The target was the transcription elongation factor GreA from Erysipelotrichaceae, a bacterial protein that helps stalled RNA polymerase resume work. The site lay in the C-terminal half of the chain, on a surface of loops, strands and the start of a helix.

Target sequence: MDKIYVTKEGYESLKAELRYLIDVERPQVLQEIKEARAQGDLSENADYDAARDKQAIIEAKITELTEKIENAQIIATTGNSNVVKIGCYVVLKFSNGLPEAEYHIVGSTEVNPKENKISNECALAKAIMGAKTGDVVTVKAAKPYEVEITYCGMKSSKK

Starting design, a 94-residue helical minibinder: SAELAREIERIEREFYEIVAEFQDFTFANYLDSPEARRLIKEFYDATERFQAILREARYVEDDDKMAALIVRLRTLLDQLRGLLAELKEIARNQ

Predicted complex (target, then binder):
Amino acid sequence: MDKIYVTKEGYESLKAELRYLIDVERPQVLQEIKEARAQGDLSENADYDAARDKQAIIEAKITELTEKIENAQIIATTGNSNVVKIGCYVVLKFSNGLPEAEYHIVGSTEVNPKENKISNECALAKAIMGAKTGDVVTVKAAKPYEVEITYCGMKSSKK
Amino acid sequence: SAELAREIERIEREFYEIVAEFQDFTFANYLDSPEARRLIKEFYDATERFQAILREARYVEDDDKMAALIVRLRTLLDQLRGLLAELKEIARNQ
Repeated sequence: MDKIYVTKEGYESLKAELRYLIDVERPQVLQEIKEARAQGDLSENADYDAARDKQAIIEAKITELTEKIENAQIIATTGNSNVVKIGCYVVLKFSNGLPEAEYHIVGSTEVNPKENKISNECALAKAIMGAKTGDVVTVKAAKPYEVEITYCGMKSSKK
Repeated sequence: SAELAREIERIEREFYEIVAEFQDFTFANYLDSPEARRLIKEFYDATERFQAILREARYVEDDDKMAALIVRLRTLLDQLRGLLAELKEIARNQ
């Protein structure tokens, strides 16, 4: 199950949407089904079929939002942060010979290896997430290596 | 069509998985030979082509055109997998 990263406001918005589906839309469609059923011959009832289709959509949305909320990780989008998070620029020293360089931790759809934009889902990014400048972190891989975080900020160290 | 749209979504997930695997590999295995640098550049170039085609696909409604774009995307995925396999072979021989 993939993690999703949301602001606190986004998380509350997801919860509010889910609550609305459960408290308002689901009961309404159940009432529509009940009323359509009361009209008689269900085998050829267009209102009943439409209500059942709407019910399927609502239940799918509830399942989707429930999974998003269960897999959500709240990130800070404002203020100064001294810990590694998505959107950070980090400067890393490697134990395995790779030159020290700056990387930008981005979402998977924004990756650009040529520009050192690394996915928040790659092993390196996962290992350093939540760490602080000065920390030394071991990255689990077939050939494990260590990285030291020498800079972390929401702006490039070169700018 | 809905089927073609689902295929695009599968292709996109595979692409990001391959890119993540490439990044993981290149961080764990520092390769600085001319052959390795060439393969890495080819990987970057194929990634850029993939993303350009994916952007084009957002505006395509014709199923025949969409099917053609899917073939091109699948070809690039195979190329990316092959380049990563070659990089892994270089690392095994060092």

Structures and effects on binding all came from prediction, so they are informed guesses rather than measurements. Every mutation was made in the binder, on the running best, which at first was the starting design.

The first variant was A20S+F27E+Y44H. In the binder's first helix, Ala20 grazed target Cys122, while Phe27 lay among target Phe94, Leu98, Tyr103, Ile118 and Leu124. Tyr44, in the second helix, rested on target Pro113 and Lys114. The combination was predicted to be very harmful, and no reliable pose emerged. Placing a charge in the hydrophobic pocket around Phe27 was a plausible cause, though the other mutations may have contributed.

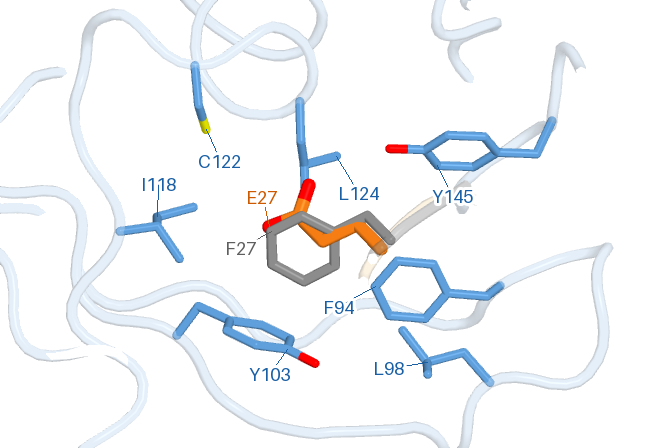
F27E overlaid near target Phe94, Leu98, Tyr103, Ile118 and Leu124, with the old side chain gray, the new one orange and target residues blue. In every panel, a dashed line is a polar contact in that particular model; the text goes by what most predictions agree on, which may be fewer bonds.

F27G+A28Y+Y30S changed the same phenylalanine, its neighbor Ala28, which touched target Tyr145, and the loop residue Tyr30, which lay along target Gly97, Leu98 and Pro99. Predicted affinity decreased sharply. The binder could not be placed with confidence, perhaps because glycine emptied the pocket while tyrosine crowded its rim.

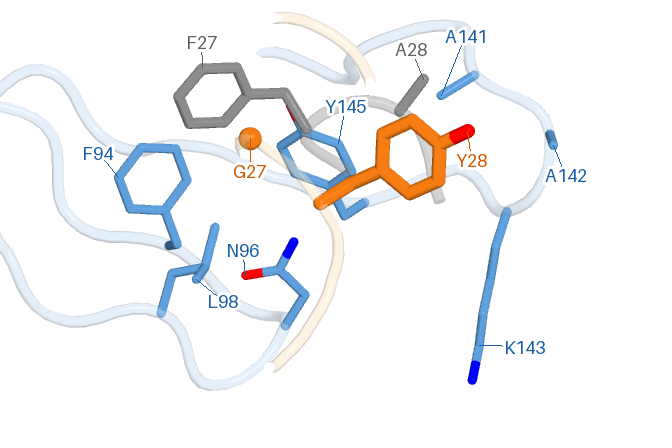
F27G and A28Y near target Phe94, Leu98, Lys143 and Tyr145.

A28V, on its own, enlarged the alanine facing target Tyr145. This variant was predicted to bind worse. Valine reached target Lys143 as well as Tyr145, but binder Tyr30 lost its contact with target Gly97. The branched side chain may have nudged the adjoining loop out of place.

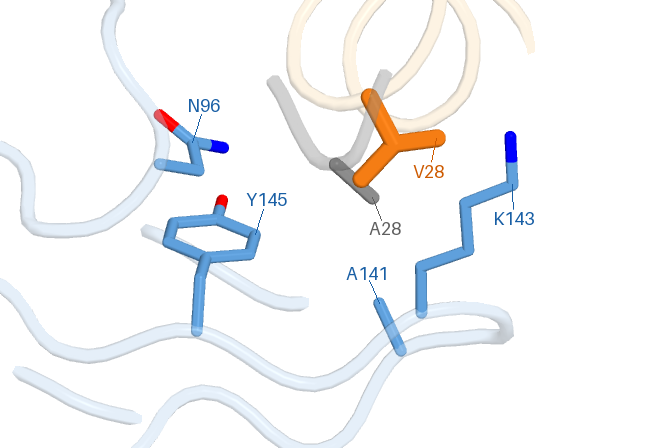
A28V beside target Asn96, Ala141, Lys143 and Tyr145.

Y16E replaced a first-helix tyrosine that rested on target Ser108 and Thr109. The result was a poorer predicted binder. Glutamate kept touching Ser108 and formed a hydrogen bond to it, but no longer reached Thr109. A polar contact apparently did not make up for the ring's broad surface.

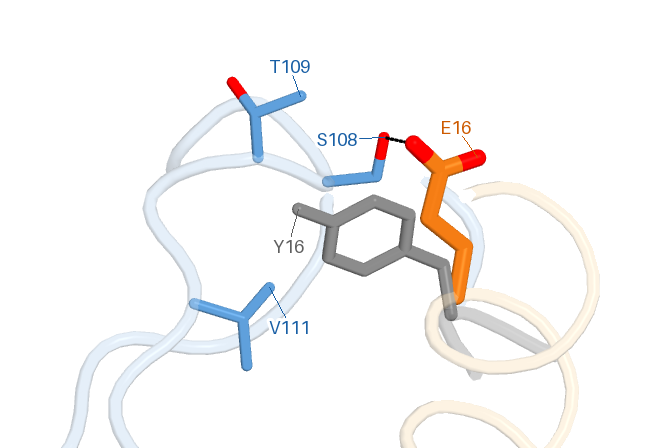
Y16E beside target Ser108, Thr109 and Val111.

In F22A+N29H+Y30R, the outgoing Phe22 and Asn29 had only brushed target Pro113 and Lys143, respectively, while Tyr30 had covered target Gly97 through Pro99. Predicted affinity decreased. Ala22 and His29 made no stable contact, and Arg30 kept only Gly97. Binder Asp45 gained a salt bridge to target Lys114, which Glu48 also touched, but this seemingly did not offset the lost nonpolar packing.

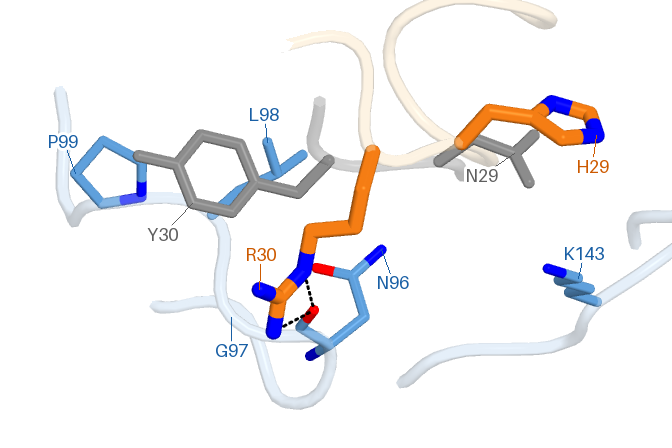
Y30R and N29H near target Gly97, Leu98, Pro99 and Lys143.

Y30P changed only the loop tyrosine lying over target Gly97, Leu98 and Pro99. It was predicted to be harmless, with no clear gain, and was not kept. The pose shifted, and proline settled against target Asn96 and Leu98. An aromatic ring thus seemed dispensable here, at least when another nonpolar side chain could meet Leu98.

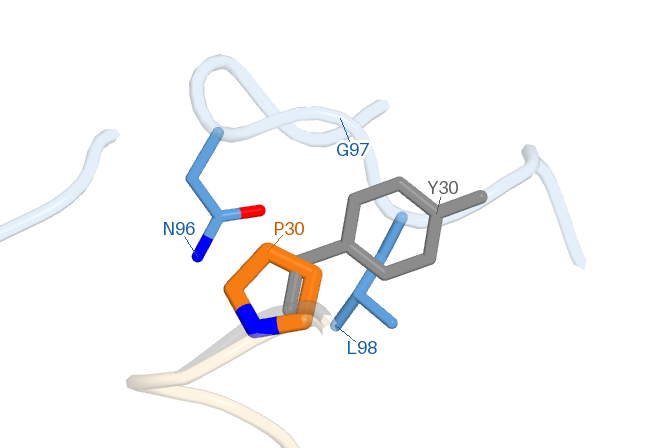
Y30P overlaid near target Asn96, Gly97 and Leu98.

F27V+A28S+Y44E altered the pocket phenylalanine, the alanine against target Tyr145 and the tyrosine on target Pro113 and Lys114. Together they were predicted to be harmful. Val27 kept target Phe94, Leu98 and Leu124 and gained Tyr145, but fell short of Tyr103 and Ile118. Ser28 made only glancing contacts, and Glu44 held target Lys114 but not Pro113. An underfilled pocket was one likely cost, although no mutation was isolated.

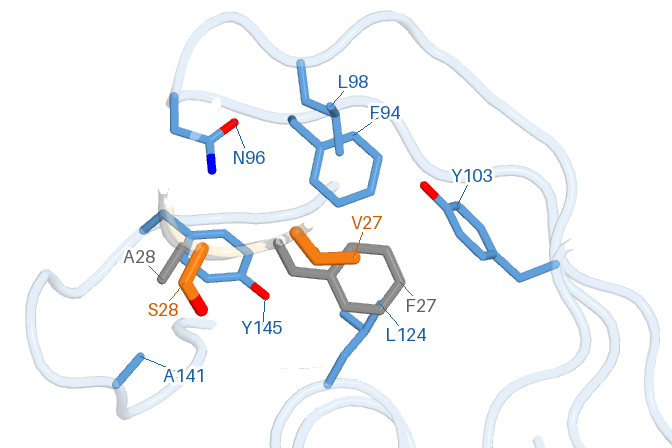
F27V and A28S among target Phe94, Leu98, Tyr103, Leu124 and Tyr145.

T26Y put a ring in place of a first-helix threonine that skimmed target Leu98. Predicted affinity was essentially unchanged, and the threonine stayed. Tyrosine did lie more fully against Leu98, but added contact at this edge appeared to count for little.

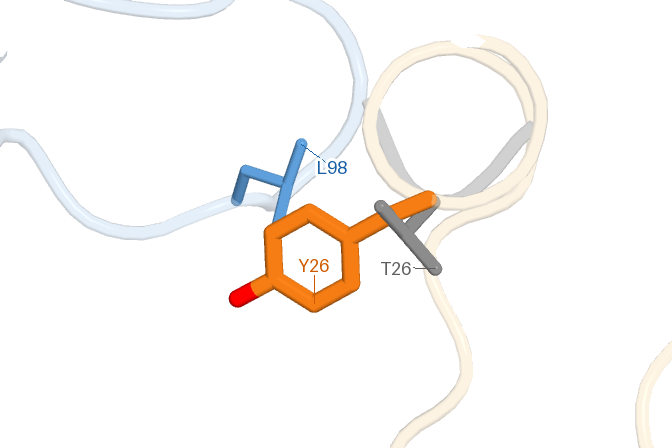
T26Y next to target Leu98.

A20V enlarged the alanine that had been just within reach of target Cys122. Predicted affinity increased, and the variant became the running best. Valine packed against target Glu121 and Cys122, and binder Asn29 gained a hydrogen bond to target Lys143. The extra methyl groups probably filled a gap that alanine had left open.

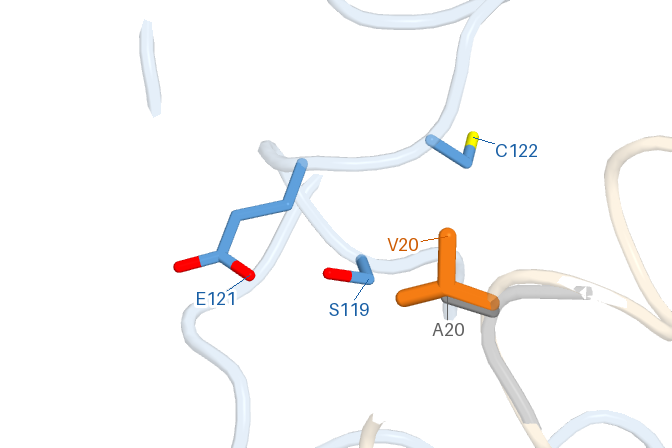
A20V overlaid near target Ser119, Glu121 and Cys122.

D24L+Y30H+Q51M came next. Asp24, in the first helix, touched target Cys122 and Ala123 and hydrogen-bonded to the Ala123 backbone. Tyr30 lay on the target loop around Leu98, and second-helix Gln51 hydrogen-bonded to the backbone of target Val111. The variant was a far poorer predicted binder, with no dependable pose. Leucine and methionine could not reproduce those hydrogen bonds, which may explain the loss, though His30 could not be excluded.

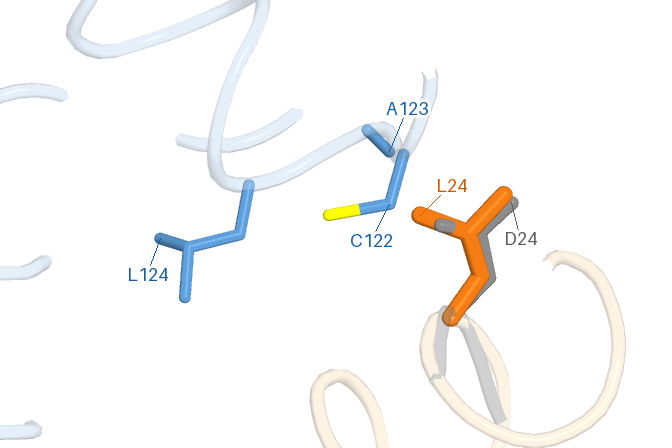
D24L overlaid near target Cys122, Ala123 and Leu124.

In Q23Y+Y44A+E61L, first-helix Gln23 had touched target Ile118 and hydrogen-bonded to the backbone of Lys117 and Ser119. Tyr44 had rested on target Pro113 and Lys114, and Glu61, in a loop, had no lasting contact. The set was predicted to be helpful and joined A20V in the running best. Tyr23 kept the bond to target Lys117 and packed against Pro113, Ile118 and Cys122. Ala44 retained the tyrosine's partners, and Leu61 stayed off the interface.

Binder Phe22 and Thr47 also closed onto target Pro113, and Asp45 formed a salt bridge with target Lys114, while Asp24 lost its packing on target Ala123. A larger residue at 23 and a smaller one at 44 may have seated the target loop more snugly, but their contributions were not separated.

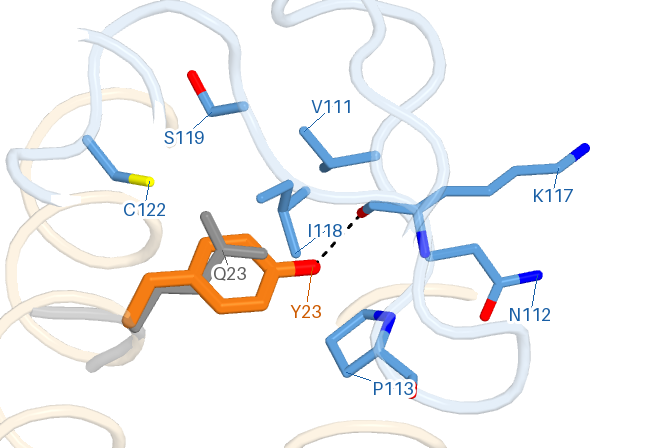
Q23Y among target Pro113, Lys117, Ile118, Ser119 and Cys122.

A44D placed a charge where the new alanine met target Pro113 and Lys114. It was predicted to bind much worse. Aspartate touched both residues but formed no salt bridge with the lysine, and binder Phe22 lost target Pro113. Partly burying an unpaired carboxylate against proline was probably costly.

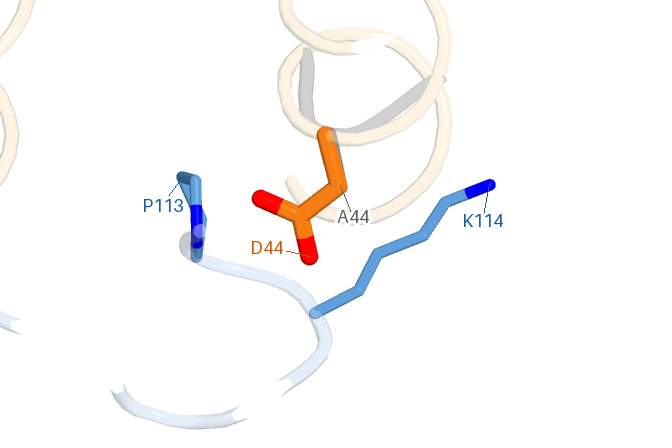
A44D overlaid beside target Pro113 and Lys114.

V20S exchanged the valine on target Glu121 and Cys122 for a small polar residue. Predicted affinity decreased steeply. Serine made only faint contact with either, supporting the idea that this position needed enough nonpolar bulk to close the gap.

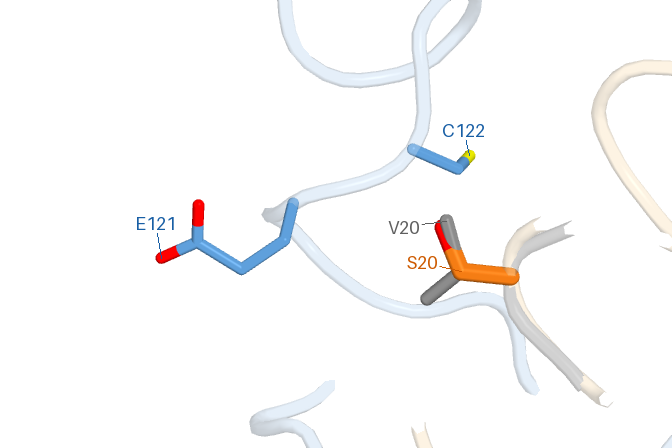
V20S overlaid beside target Glu121 and Cys122.

E12Q+F22Y+R58Q combined mutations at Glu12 and Arg58, helical residues without stable target contacts, with one at Phe22, which lay on target Pro113. The variant was predicted to bind about as well as the running best and was not adopted. Tyr22 kept the proline contact, and neither glutamine engaged the target. Binder Phe15 gained target Val111 while Tyr23 lost target Pro113, possibly an even trade.

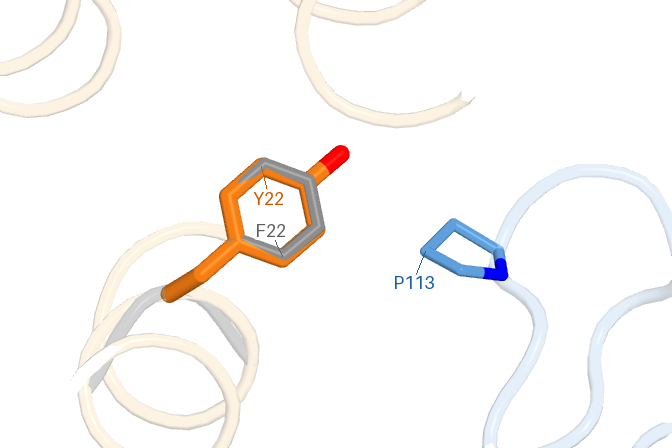
F22Y next to target Pro113.

E86Q removed a charge from the third helix, where Glu86 had no consistent target partner. This was predicted to be neutral and was left behind. Glutamine found no partner either, as suited a position outside the interface.

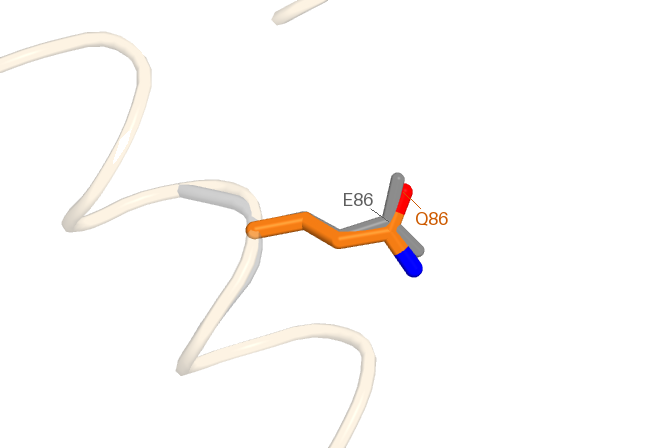
E86Q overlaid, with no target residue close enough to show.

A28L+D45N+Q51Y replaced the alanine on target Tyr145, the aspartate paired with target Lys114 and the glutamine bonded to the target Val111 backbone. The mutations were predicted to be strongly harmful. Leu28 spread onto target Ala141 and Lys143, Asn45 offered Lys114 a hydrogen bond in place of the salt bridge, and Tyr51 kept the bond to Val111 while packing on it. Binder Val20 lost target Glu121. Crowding at 28 would fit the A28V result, but the lost charge pair or the bulkier residue at 51 could also have mattered.

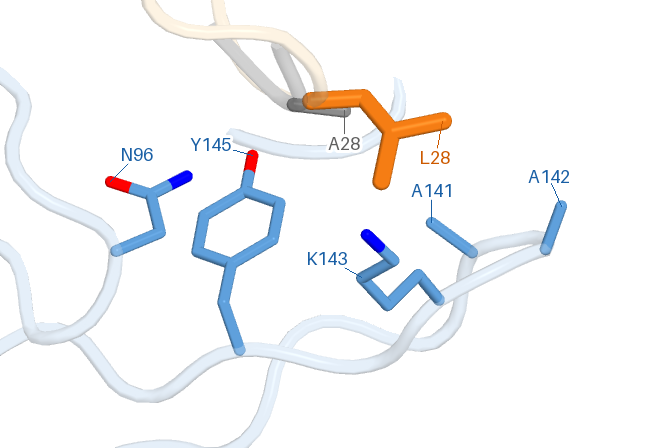
A28L overlaid near target Ala141, Lys143 and Tyr145.

E35R reversed the charge of a second-helix glutamate that had no regular contact with the target. Predicted affinity held level, so the running best stood. Arginine also remained unengaged, which presumably made the charge unimportant.

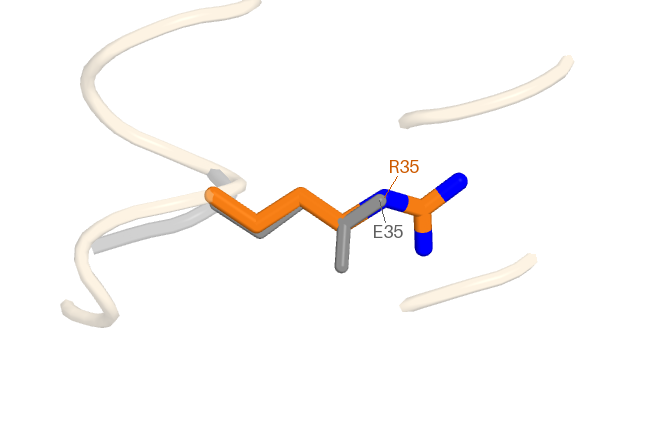
E35R overlaid, with no target residue within range.

T26I made the threonine at the fringe of target Leu98 more hydrophobic. It proved neither a better nor a poorer predicted binder and was not retained. Isoleucine still only grazed Leu98, and binder Phe27 lost that contact. Away from the main site, binder Asp63 and Met66 met target Asp53 and Ile57, respectively, with no evident net benefit.

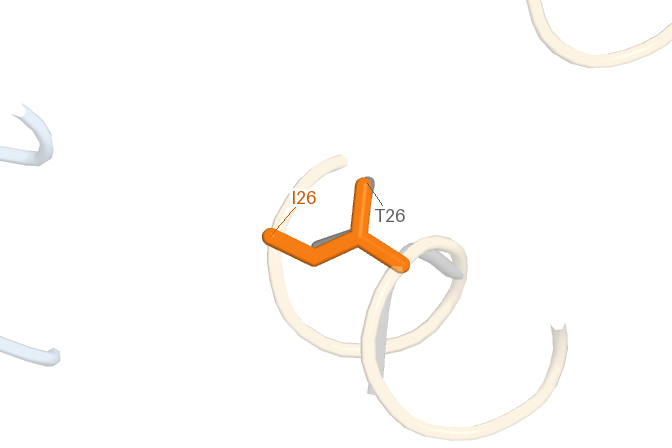
T26I overlaid, with no target residue drawn.

The best design overall carried A20V+Q23Y+Y44A+E61L. It was predicted to bind far better than the starting design, and its interface was modelled with confidence.

Final sequence: SAELAREIERIEREFYEIVVEFYDFTFANYLDSPEARRLIKEFADATERFQAILREARYVLDDDKMAALIVRLRTLLDQLRGLLAELKEIARNQ

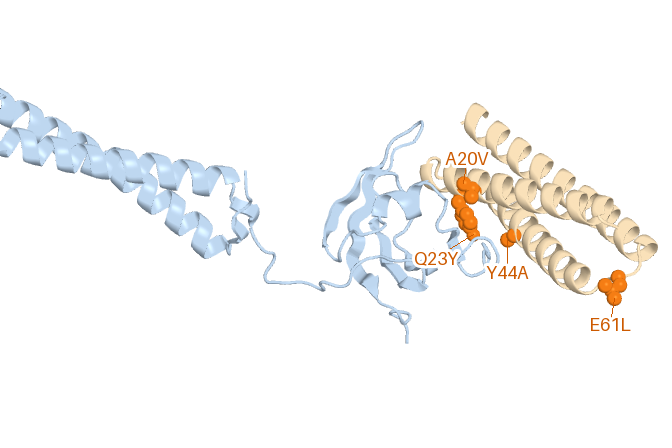
The final complex, with the target pale blue, the binder pale orange and the side chains that differ from the start as orange spheres.

The predictions favored an interface carried by the binder's first helix. They suited a large hydrophobic residue such as Phe27 in the pocket of target Phe94, Leu98, Tyr103, Ile118 and Leu124, although that position was never changed alone. They also favored valine at 20 against target Glu121 and Cys122, tyrosine at 16 over target Ser108 and Thr109, and a small alanine at 28 beside target Tyr145. At 30, either tyrosine or proline served against target Leu98.

Around target Pro113 and Lys114, the preferred arrangement combined aromatic residues at binder positions 22 and 23 with alanine at 44, and salt bridges to the lysine from Asp45 and Glu48. Binder Asp24 and Gln51 supplied hydrogen bonds to the target backbone at Ala123 and Val111 and looked worth preserving, though they too were changed only in combination.

The predictions argued against an acidic residue at 16 or 44, serine at 20, extra bulk at 28 and, less certainly, a small or charged residue at 27. Larger side chains at 26 and charge changes away from the interface brought no predicted gain.